Side-chain swaps in a nanobody designed against a gammaproteobacterial deaminase domain protein

Target, a CMP/dCMP-type deaminase domain-containing protein from Gammaproteobacteria: MMHTTIPLPDWLETLNRQSAPFASTRDAMAFVLAAASHNSGDGGGPFAAAVLDANLNLVAVGVNRVVAAQGSILHAEMVALLLAQQRLGSHDLASHGHFTLVTSCAPCAMCLGAIPFSGVQRVVCGARGEDAEAIGFDEGDKPDSWAQKLIDRGIAVELDVARDSAVAVLAEYRERGGVVY

Starting nanobody (VHH): QVQLQESGGGLVQAGDSLRLSCAASGRLLLVKNLGWFRQAPGKEREFVAGISVSDGSTHYADFVKGRFTISRDNVKNTVYLQMNSLKPEDTAVYYCAASYLLLLRRSAAAYLYWGQGTQVTVSS

Predicted starting complex, target first:
Amino acid sequence: MMHTTIPLPDWLETLNRQSAPFASTRDAMAFVLAAASHNSGDGGGPFAAAVLDANLNLVAVGVNRVVAAQGSILHAEMVALLLAQQRLGSHDLASHGHFTLVTSCAPCAMCLGAIPFSGVQRVVCGARGEDAEAIGFDEGDKPDSWAQKLIDRGIAVELDVARDSAVAVLAEYRERGGVVY
Amino acid sequence: QVQLQESGGGLVQAGDSLRLSCAASGRLLLVKNLGWFRQAPGKEREFVAGISVSDGSTHYADFVKGRFTISRDNVKNTVYLQMNSLKPEDTAVYYCAASYLLLLRRSAAAYLYWGQGTQVTVSS
Repeated sequence: MMHTTIPLPDWLETLNRQSAPFASTRDAMAFVLAAASHNSGDGGGPFAAAVLDANLNLVAVGVNRVVAAQGSILHAEMVALLLAQQRLGSHDLASHGHFTLVTSCAPCAMCLGAIPFSGVQRVVCGARGEDAEAIGFDEGDKPDSWAQKLIDRGIAVELDVARDSAVAVLAEYRERGGVVY
Repeated sequence: QVQLQESGGGLVQAGDSLRLSCAASGRLLLVKNLGWFRQAPGKEREFVAGISVSDGSTHYADFVKGRFTISRDNVKNTVYLQMNSLKPEDTAVYYCAASYLLLLRRSAAAYLYWGQGTQVTVSS
């Protein structure tokens, strides 16, 4: 039997033990942005994401560990979705209820492709892809209509939630000389 | 969640002193900087003073430097603003704010967590 582990920081486990529900998705975005900033000070990229249930309880939070864990797929959304699915024991979150992905930045092409298979029904975004590209990140090739394509699949999309605060995380990362990829 | 609760505001005469307190609770791991902002009627929120959680370094707006002192009690997770030589133009609602960004900033946009505010009124 082959085992593969993804080295995630201990403080992320602490954040994943949150028990109190968020008051709103904007409140959840504040938490996600703070996790993104913390991660950028701990060898990670300036991105975080969280999966919430219908009552706005945290199911899982993930952060970008692409460089820190040497895995190109370890974007914040991918980590958050993986952790949430492992906690619920399902590759399809929809089998367990209504779930929202709150992400510090609109998904790159890879994460966009993963979202329809995850079973989330809603995506809430802070920064836009162009905000990440402005500091040098490659968001890949995705259609201009990416949000509408998710909506057409029954996945709600809310953009620009606390966008100025989300952009501030990206800007600080660049100012501090963070690695881009 | 991070929760911030201010206290210590009130009505004073020009030249008086006040000490504001801000108790912080919740997920303090994510708090990197704490600050005081103020908002006078019809004005935008403006930075007053900030303190780094990690090393205790302090920053002040030019208009308050020398009259106000920010300090922090790490055990109580409480931030103080000692305001001396108060002027009528210091009249405002004073807000405690917490920043998630690693570098201390003067812009309100860098602060995601806010208290409800405490009124300071300085009469001539």

The site is mostly helical. Target Leu15, Phe31, Ala34 and His38 form a largely nonpolar patch facing the binder's CDR1 loop, while CDR3 extends from that patch to the charged target residues Glu172, Glu175 and Arg176. Numbering is sequential along each chain, without an antibody scheme, and all swaps are in the binder. Structures and binding effects here are computed predictions, not experimental measurements.

1. The first candidate has phenylalanine in place of Leu29 and tyrosine in place of Lys32 in CDR1, with arginine in place of Leu102 in CDR3. Predicted binding is much weaker than for the starting design. Binder positions 29, 30 and 32 all lose contact with target His38, and the new arginine lies near target Arg176. Lost packing and charge repulsion may together outweigh the tyrosine's new hydrogen bonds to the target backbone.

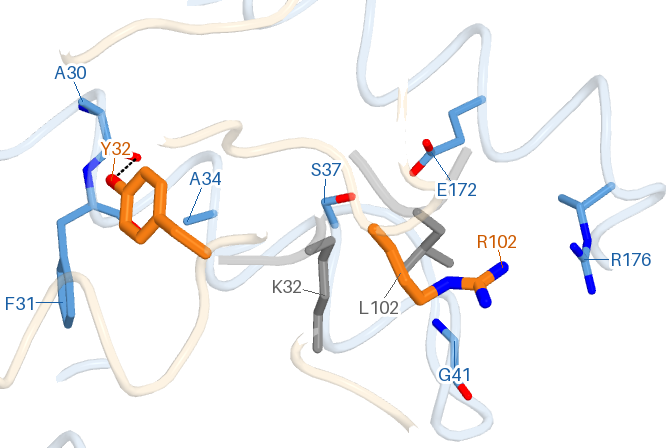
Arginine in place of Leu102 and tyrosine in place of Lys32 (old side chains gray, new orange), with target Phe31, Ala34, Glu172 and Arg176 in blue. The close-ups each come from a single predicted structure, whose polar contacts are dashed; the text counts only contacts that most of the models share.

2. With tryptophan in place of Leu29, plus asparagine in place of Tyr100 and lysine in place of Arg105 in CDR3, predicted affinity falls sharply. The original residues reach both ends of the site, from target His38 and Ala34 to Glu172 and Glu175. The candidate cannot be placed reliably, so the cause is unclear.

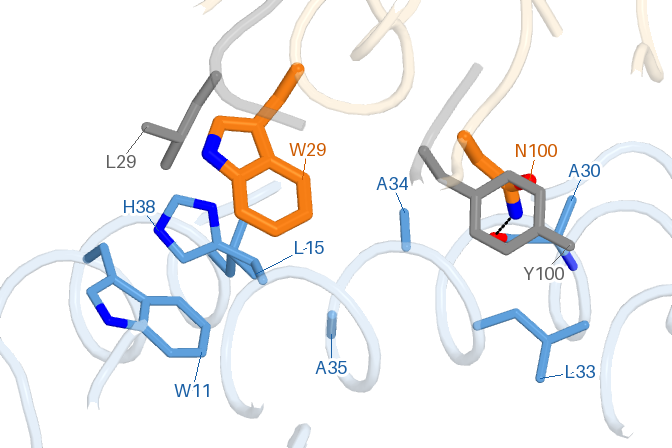
Asparagine in place of Tyr100 and tryptophan in place of Leu29, with target Leu15, Ala34 and His38.

3. This candidate puts threonine in place of Leu30 in CDR1, with aspartate in place of Leu103 and leucine in place of Tyr113 in CDR3. The predicted effect is strongly negative, and no dependable complex emerges. Threonine may cover the nonpolar patch less well than leucine, and aspartate could repel target Glu172.

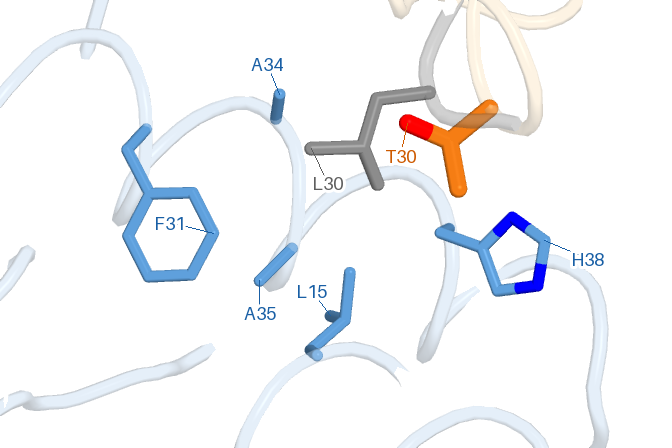
Threonine in place of Leu30, overlaid on the earlier pose beside target Leu15, Phe31, Ala34 and His38.

4. Methionine in place of Arg27, in CDR1, raises predicted affinity, and this becomes the best design so far. The arginine rests against target Gln18, Phe22 and Phe31, whereas methionine meets target Leu15. Binder Leu29 also reaches target Thr14, although binder Leu30 leaves target His38. An uncharged, hydrophobic side chain appears to suit this edge of the patch.

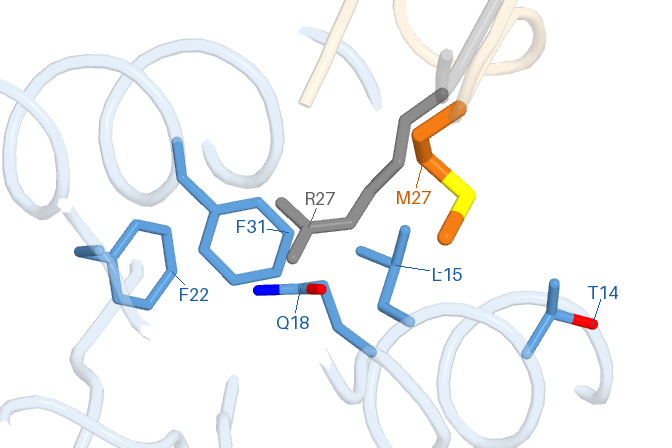
Methionine in place of Arg27, with target Leu15, Gln18, Phe22 and Phe31.

5. Tryptophan in place of Leu29, histidine in place of Tyr100 and arginine in place of Leu101 make predicted binding far weaker. The bound arrangement is uncertain. Binder Leu101 ordinarily lies against target Ala168, Val169 and Glu172, a partly nonpolar surface that may disfavor arginine, but either other swap could be responsible.

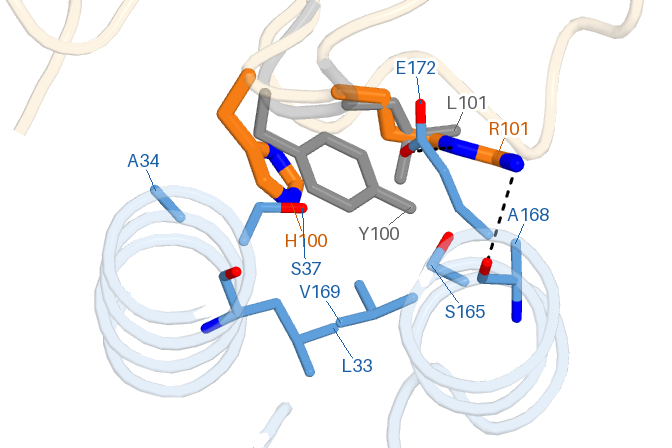
Histidine in place of Tyr100 and arginine in place of Leu101, with target Ala34, Ala168, Val169 and Glu172.

6. Phenylalanine in place of Leu104 and glutamate in place of Ala109, both in CDR3, leave predicted binding about the same and are not kept. Neither residue at 104 engages the target consistently. The glutamate gains a backbone hydrogen bond to target Ser165, perhaps offset by losses such as the salt bridge from binder Arg105 to target Glu172.

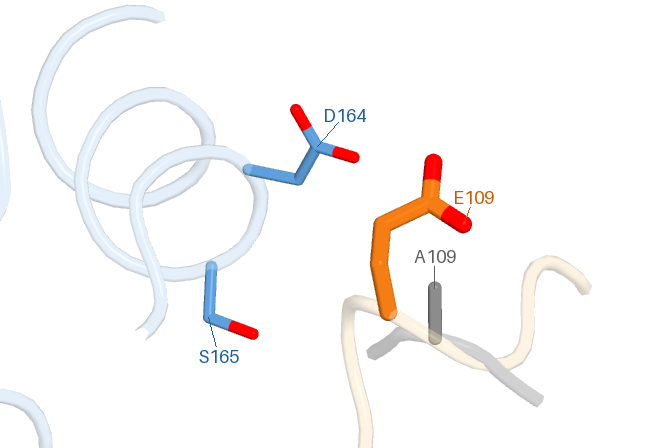
Glutamate in place of Ala109, with target Asp164 and Ser165.

7. The next candidate combines serine in place of Tyr100, methionine in place of Leu101 and glutamate in place of Ala109. The predicted effect is positive, and all three are carried forward. Serine retains target Ala34 but gives up the tyrosine's other packing and its hydrogen bonds. Methionine keeps target Ala168 and Glu172, and glutamate engages target Asp164 and Ser165. Binder Leu112 now reaches target Leu33 and Ala34, suggesting that removing the bulky ring lets CDR3 settle differently, though no swap is isolated here.

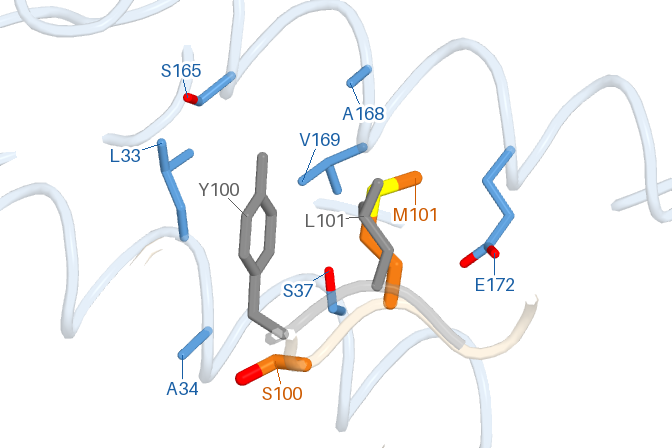
Serine in place of Tyr100 and methionine in place of Leu101, with target Leu33, Ala34, Ala168 and Glu172.

8. With glutamine in place of Leu103 and proline in place of Arg105, predicted affinity is essentially unchanged, and neither is retained. Glutamine preserves the backbone hydrogen bond to target Glu172. Proline loses the salt bridges to target Glu172 and Glu175, which suggests that these charge pairs add little overall.

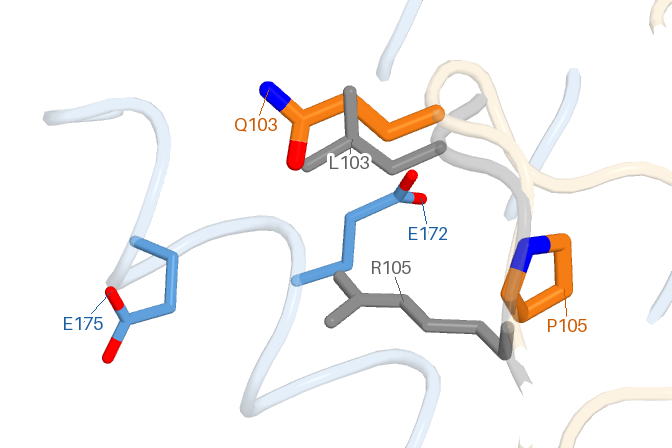
Glutamine in place of Leu103 and proline in place of Arg105, with target Glu172 and Glu175.

9. Tyrosine in place of Leu30 and lysine in place of Ser100 have a large negative predicted effect. Both original residues touch target Ala34. Larger side chains might crowd that surface, but the modelled complex is too uncertain to show it.

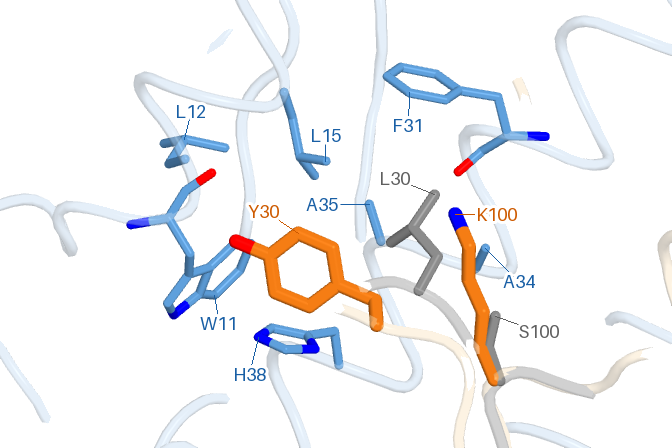
Tyrosine in place of Leu30 and lysine in place of Ser100, overlaid on the earlier pose beside target Leu15, Phe31 and Ala34.

10. This candidate carries isoleucine in place of Leu102, phenylalanine in place of Leu103 and lysine in place of Arg105. The predicted effect is neutral, so the best design so far stands. Both backbone hydrogen bonds to target Glu172 survive, which may explain the tolerance. Phenylalanine adds packing against target Glu175 and Arg176, while lysine pairs only with target Glu175.

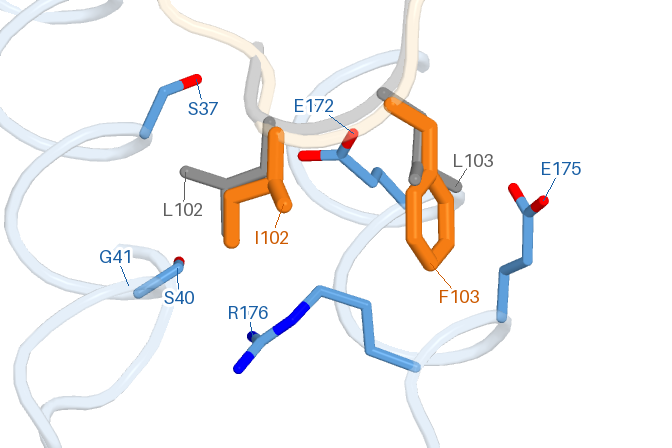
Isoleucine in place of Leu102 and phenylalanine in place of Leu103, with target Gly41, Glu172, Glu175 and Arg176.

11. Given valine in place of Leu30, leucine in place of Arg105 and isoleucine in place of CDR3's Leu112, predicted affinity falls steeply. No reliable structure results. Binder Leu30 and Leu112 both lie on the helix bearing target Ala34, where side chains that branch nearer the backbone may fit poorly.

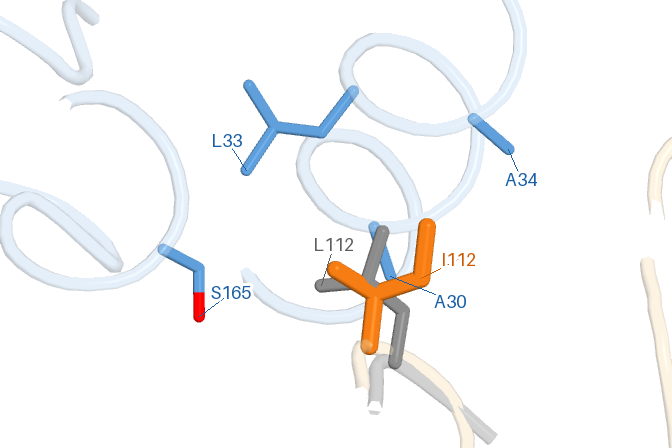
Isoleucine in place of Leu112, with target Ala30, Leu33, Ala34 and Ser165.

12. With leucine in place of Met27 and phenylalanine in place of Leu104, predicted binding is stronger, and both enter the best design so far. Leucine keeps target Leu15 and adds target Phe31, plausibly filling the patch more fully. Phenylalanine makes no lasting contact, but its neighbor Leu103 gains packing against target Glu175 and Arg176, so an indirect contribution is possible.

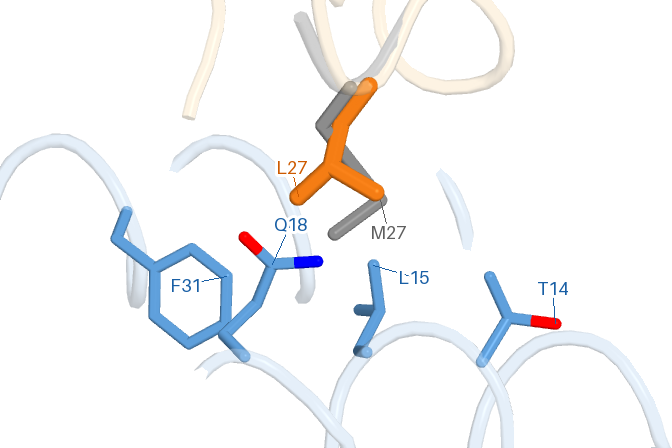
Leucine in place of Met27, with target Thr14, Leu15, Gln18 and Phe31.

13. Glycine in place of Leu27 and isoleucine in place of Leu102 weaken predicted binding. Glycine, lacking a side chain, loses target Leu15 and Phe31, whereas isoleucine keeps the existing contacts and adds target Ser40. Position 27 seems the likelier cause, since the same isoleucine is tolerated in candidate 10.

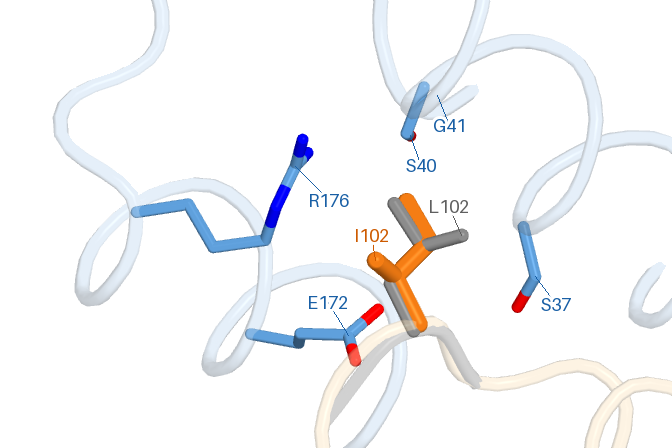
Isoleucine in place of Leu102, with target Ser40, Gly41, Glu172 and Arg176.

14. Here glycine in place of Leu27 accompanies asparagine in place of Ser100 and tryptophan in place of Arg105. Predicted binding is much weaker. The swaps remove a side chain from the nonpolar patch and the charge that pairs with target Glu175, but without a trustworthy structure the explanation remains open.

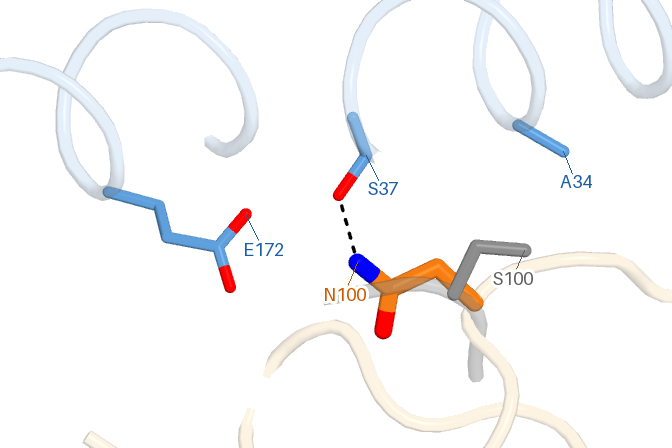
Asparagine in place of Ser100, with target Ala34, Ser37 and Glu172.

15. For serine in place of Leu29 and threonine in place of Leu102, the predicted effect is strongly negative. Binder Leu29 contacts target Thr14 and His38 and forms a backbone hydrogen bond to the latter, while serine only grazes the histidine. Threonine keeps target Glu172 and Arg176 but loses target Gly41. These smaller, polar side chains probably bury less surface.

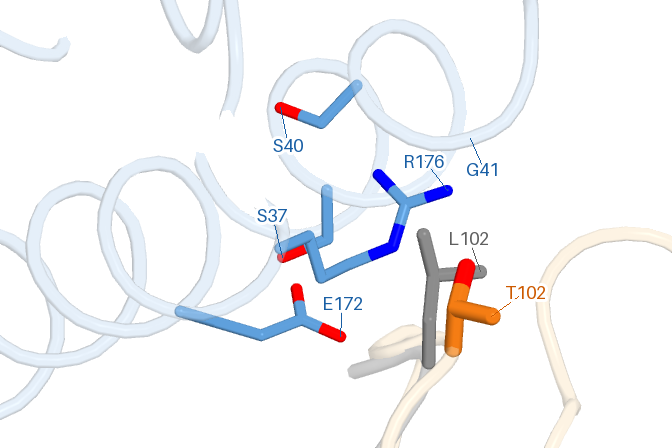
Threonine in place of Leu102, with target Gly41, Glu172 and Arg176.

16. Tyrosine in place of Ser100 restores the starting residue, and predicted affinity falls sharply. Tyrosine regains packing against target Val169 and hydrogen bonds to target Ser37 and Ser165, so its own contacts do not explain the result. However, binder Leu112 loses target Ala34, and the binder's framework Gln1 loses its hydrogen bond to target Gln18. The ring may disturb how the rest of the binder sits.

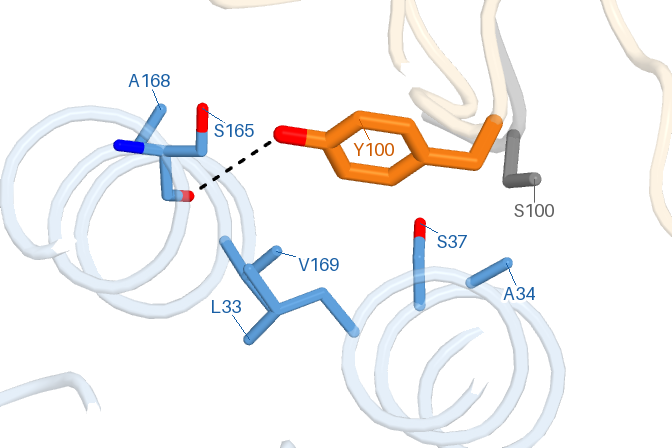
Tyrosine in place of Ser100, with target Ala34, Ser37, Ser165 and Val169.

17. Threonine in place of Leu30 and valine in place of Tyr113 leave predicted binding far weaker. Threonine holds target Ala34 and His38 but no longer reaches target Leu15. Binder positions 112 and 113 both lose target Ala34, so thinner nonpolar packing from either loop could be responsible.

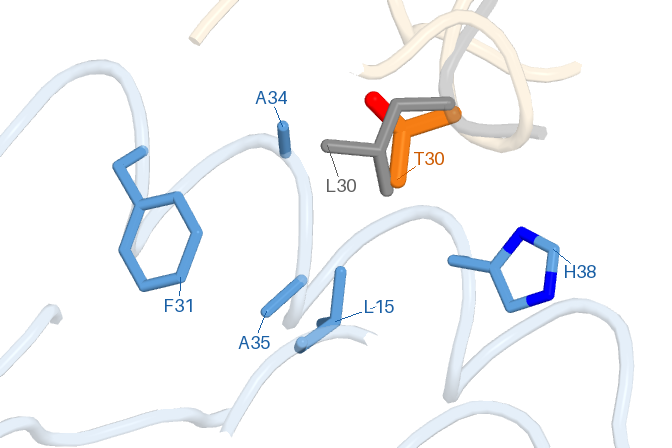
Threonine in place of Leu30, with target Leu15, Phe31, Ala34 and His38.

18. Asparagine in place of Leu30, on its own, has a large negative predicted effect. It keeps target Ala34 but loses target Leu15 and His38, and binder Gln1 and Leu29 lose their backbone hydrogen bonds to the target. A polar amide appears ill suited to a spot where leucine may anchor the surrounding interface.

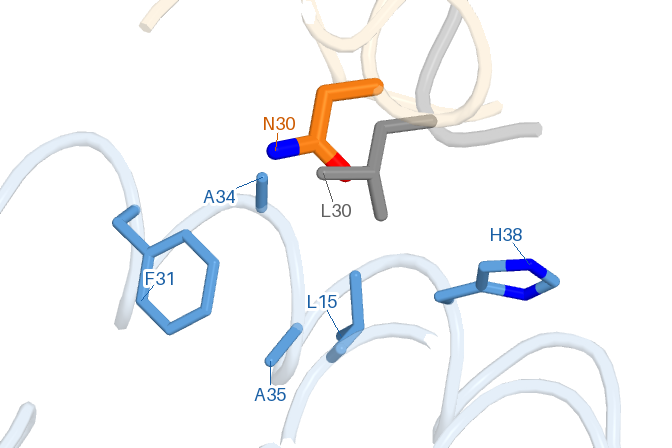
Asparagine in place of Leu30, with target Leu15, Phe31, Ala34 and His38.

The best design overall is candidate 12, with much stronger predicted binding than the start and a confidently modelled interface. It carries leucine in place of Arg27, serine in place of Tyr100, methionine in place of Leu101, phenylalanine in place of Leu104 and glutamate in place of Ala109.

Final sequence: QVQLQESGGGLVQAGDSLRLSCAASGLLLLVKNLGWFRQAPGKEREFVAGISVSDGSTHYADFVKGRFTISRDNVKNTVYLQMNSLKPEDTAVYYCAASSMLLFRRSAEAYLYWGQGTQVTVSS

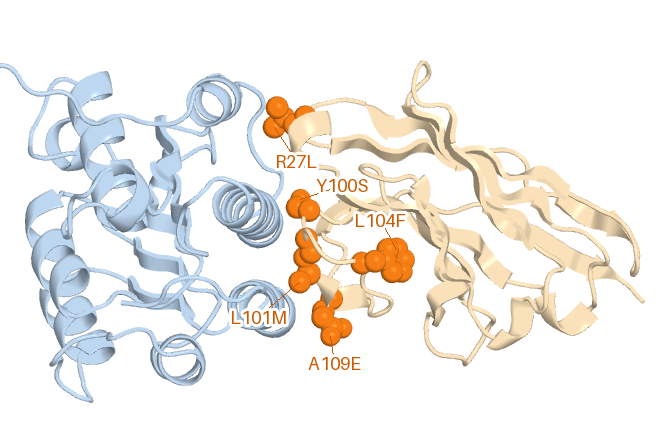
The whole final complex, with the target pale blue, the binder pale orange and side chains that differ from the start as orange spheres.

The predictions favor hydrophobic coverage of target Leu15, Phe31, Ala34 and His38, supplied by leucines at binder positions 27, 29 and 30 and supported by binder Leu112 and Tyr113. Single swaps give the clearest evidence: methionine is preferred to arginine at 27, leucine to asparagine at 30, and the small serine to tyrosine at 100, despite the tyrosine's more extensive contacts. Binder Met101, Phe104 and Glu109 are compatible with this interface, but their individual value is unresolved.

At the charged end of the site, the favored designs hold target Glu172 through the backbone of binder positions 102 and 103. Leucine or isoleucine suits 102, while 103 accepts glutamine or phenylalanine, and the salt bridges from 105 appear dispensable. The predictions argue against replacing binder Leu30 or enlarging binder Ser100. On the less direct evidence of combined swaps, they also disfavor glycine at 27, serine or large aromatics at 29, and new charges at 101 to 103, especially beside a like charge on the target.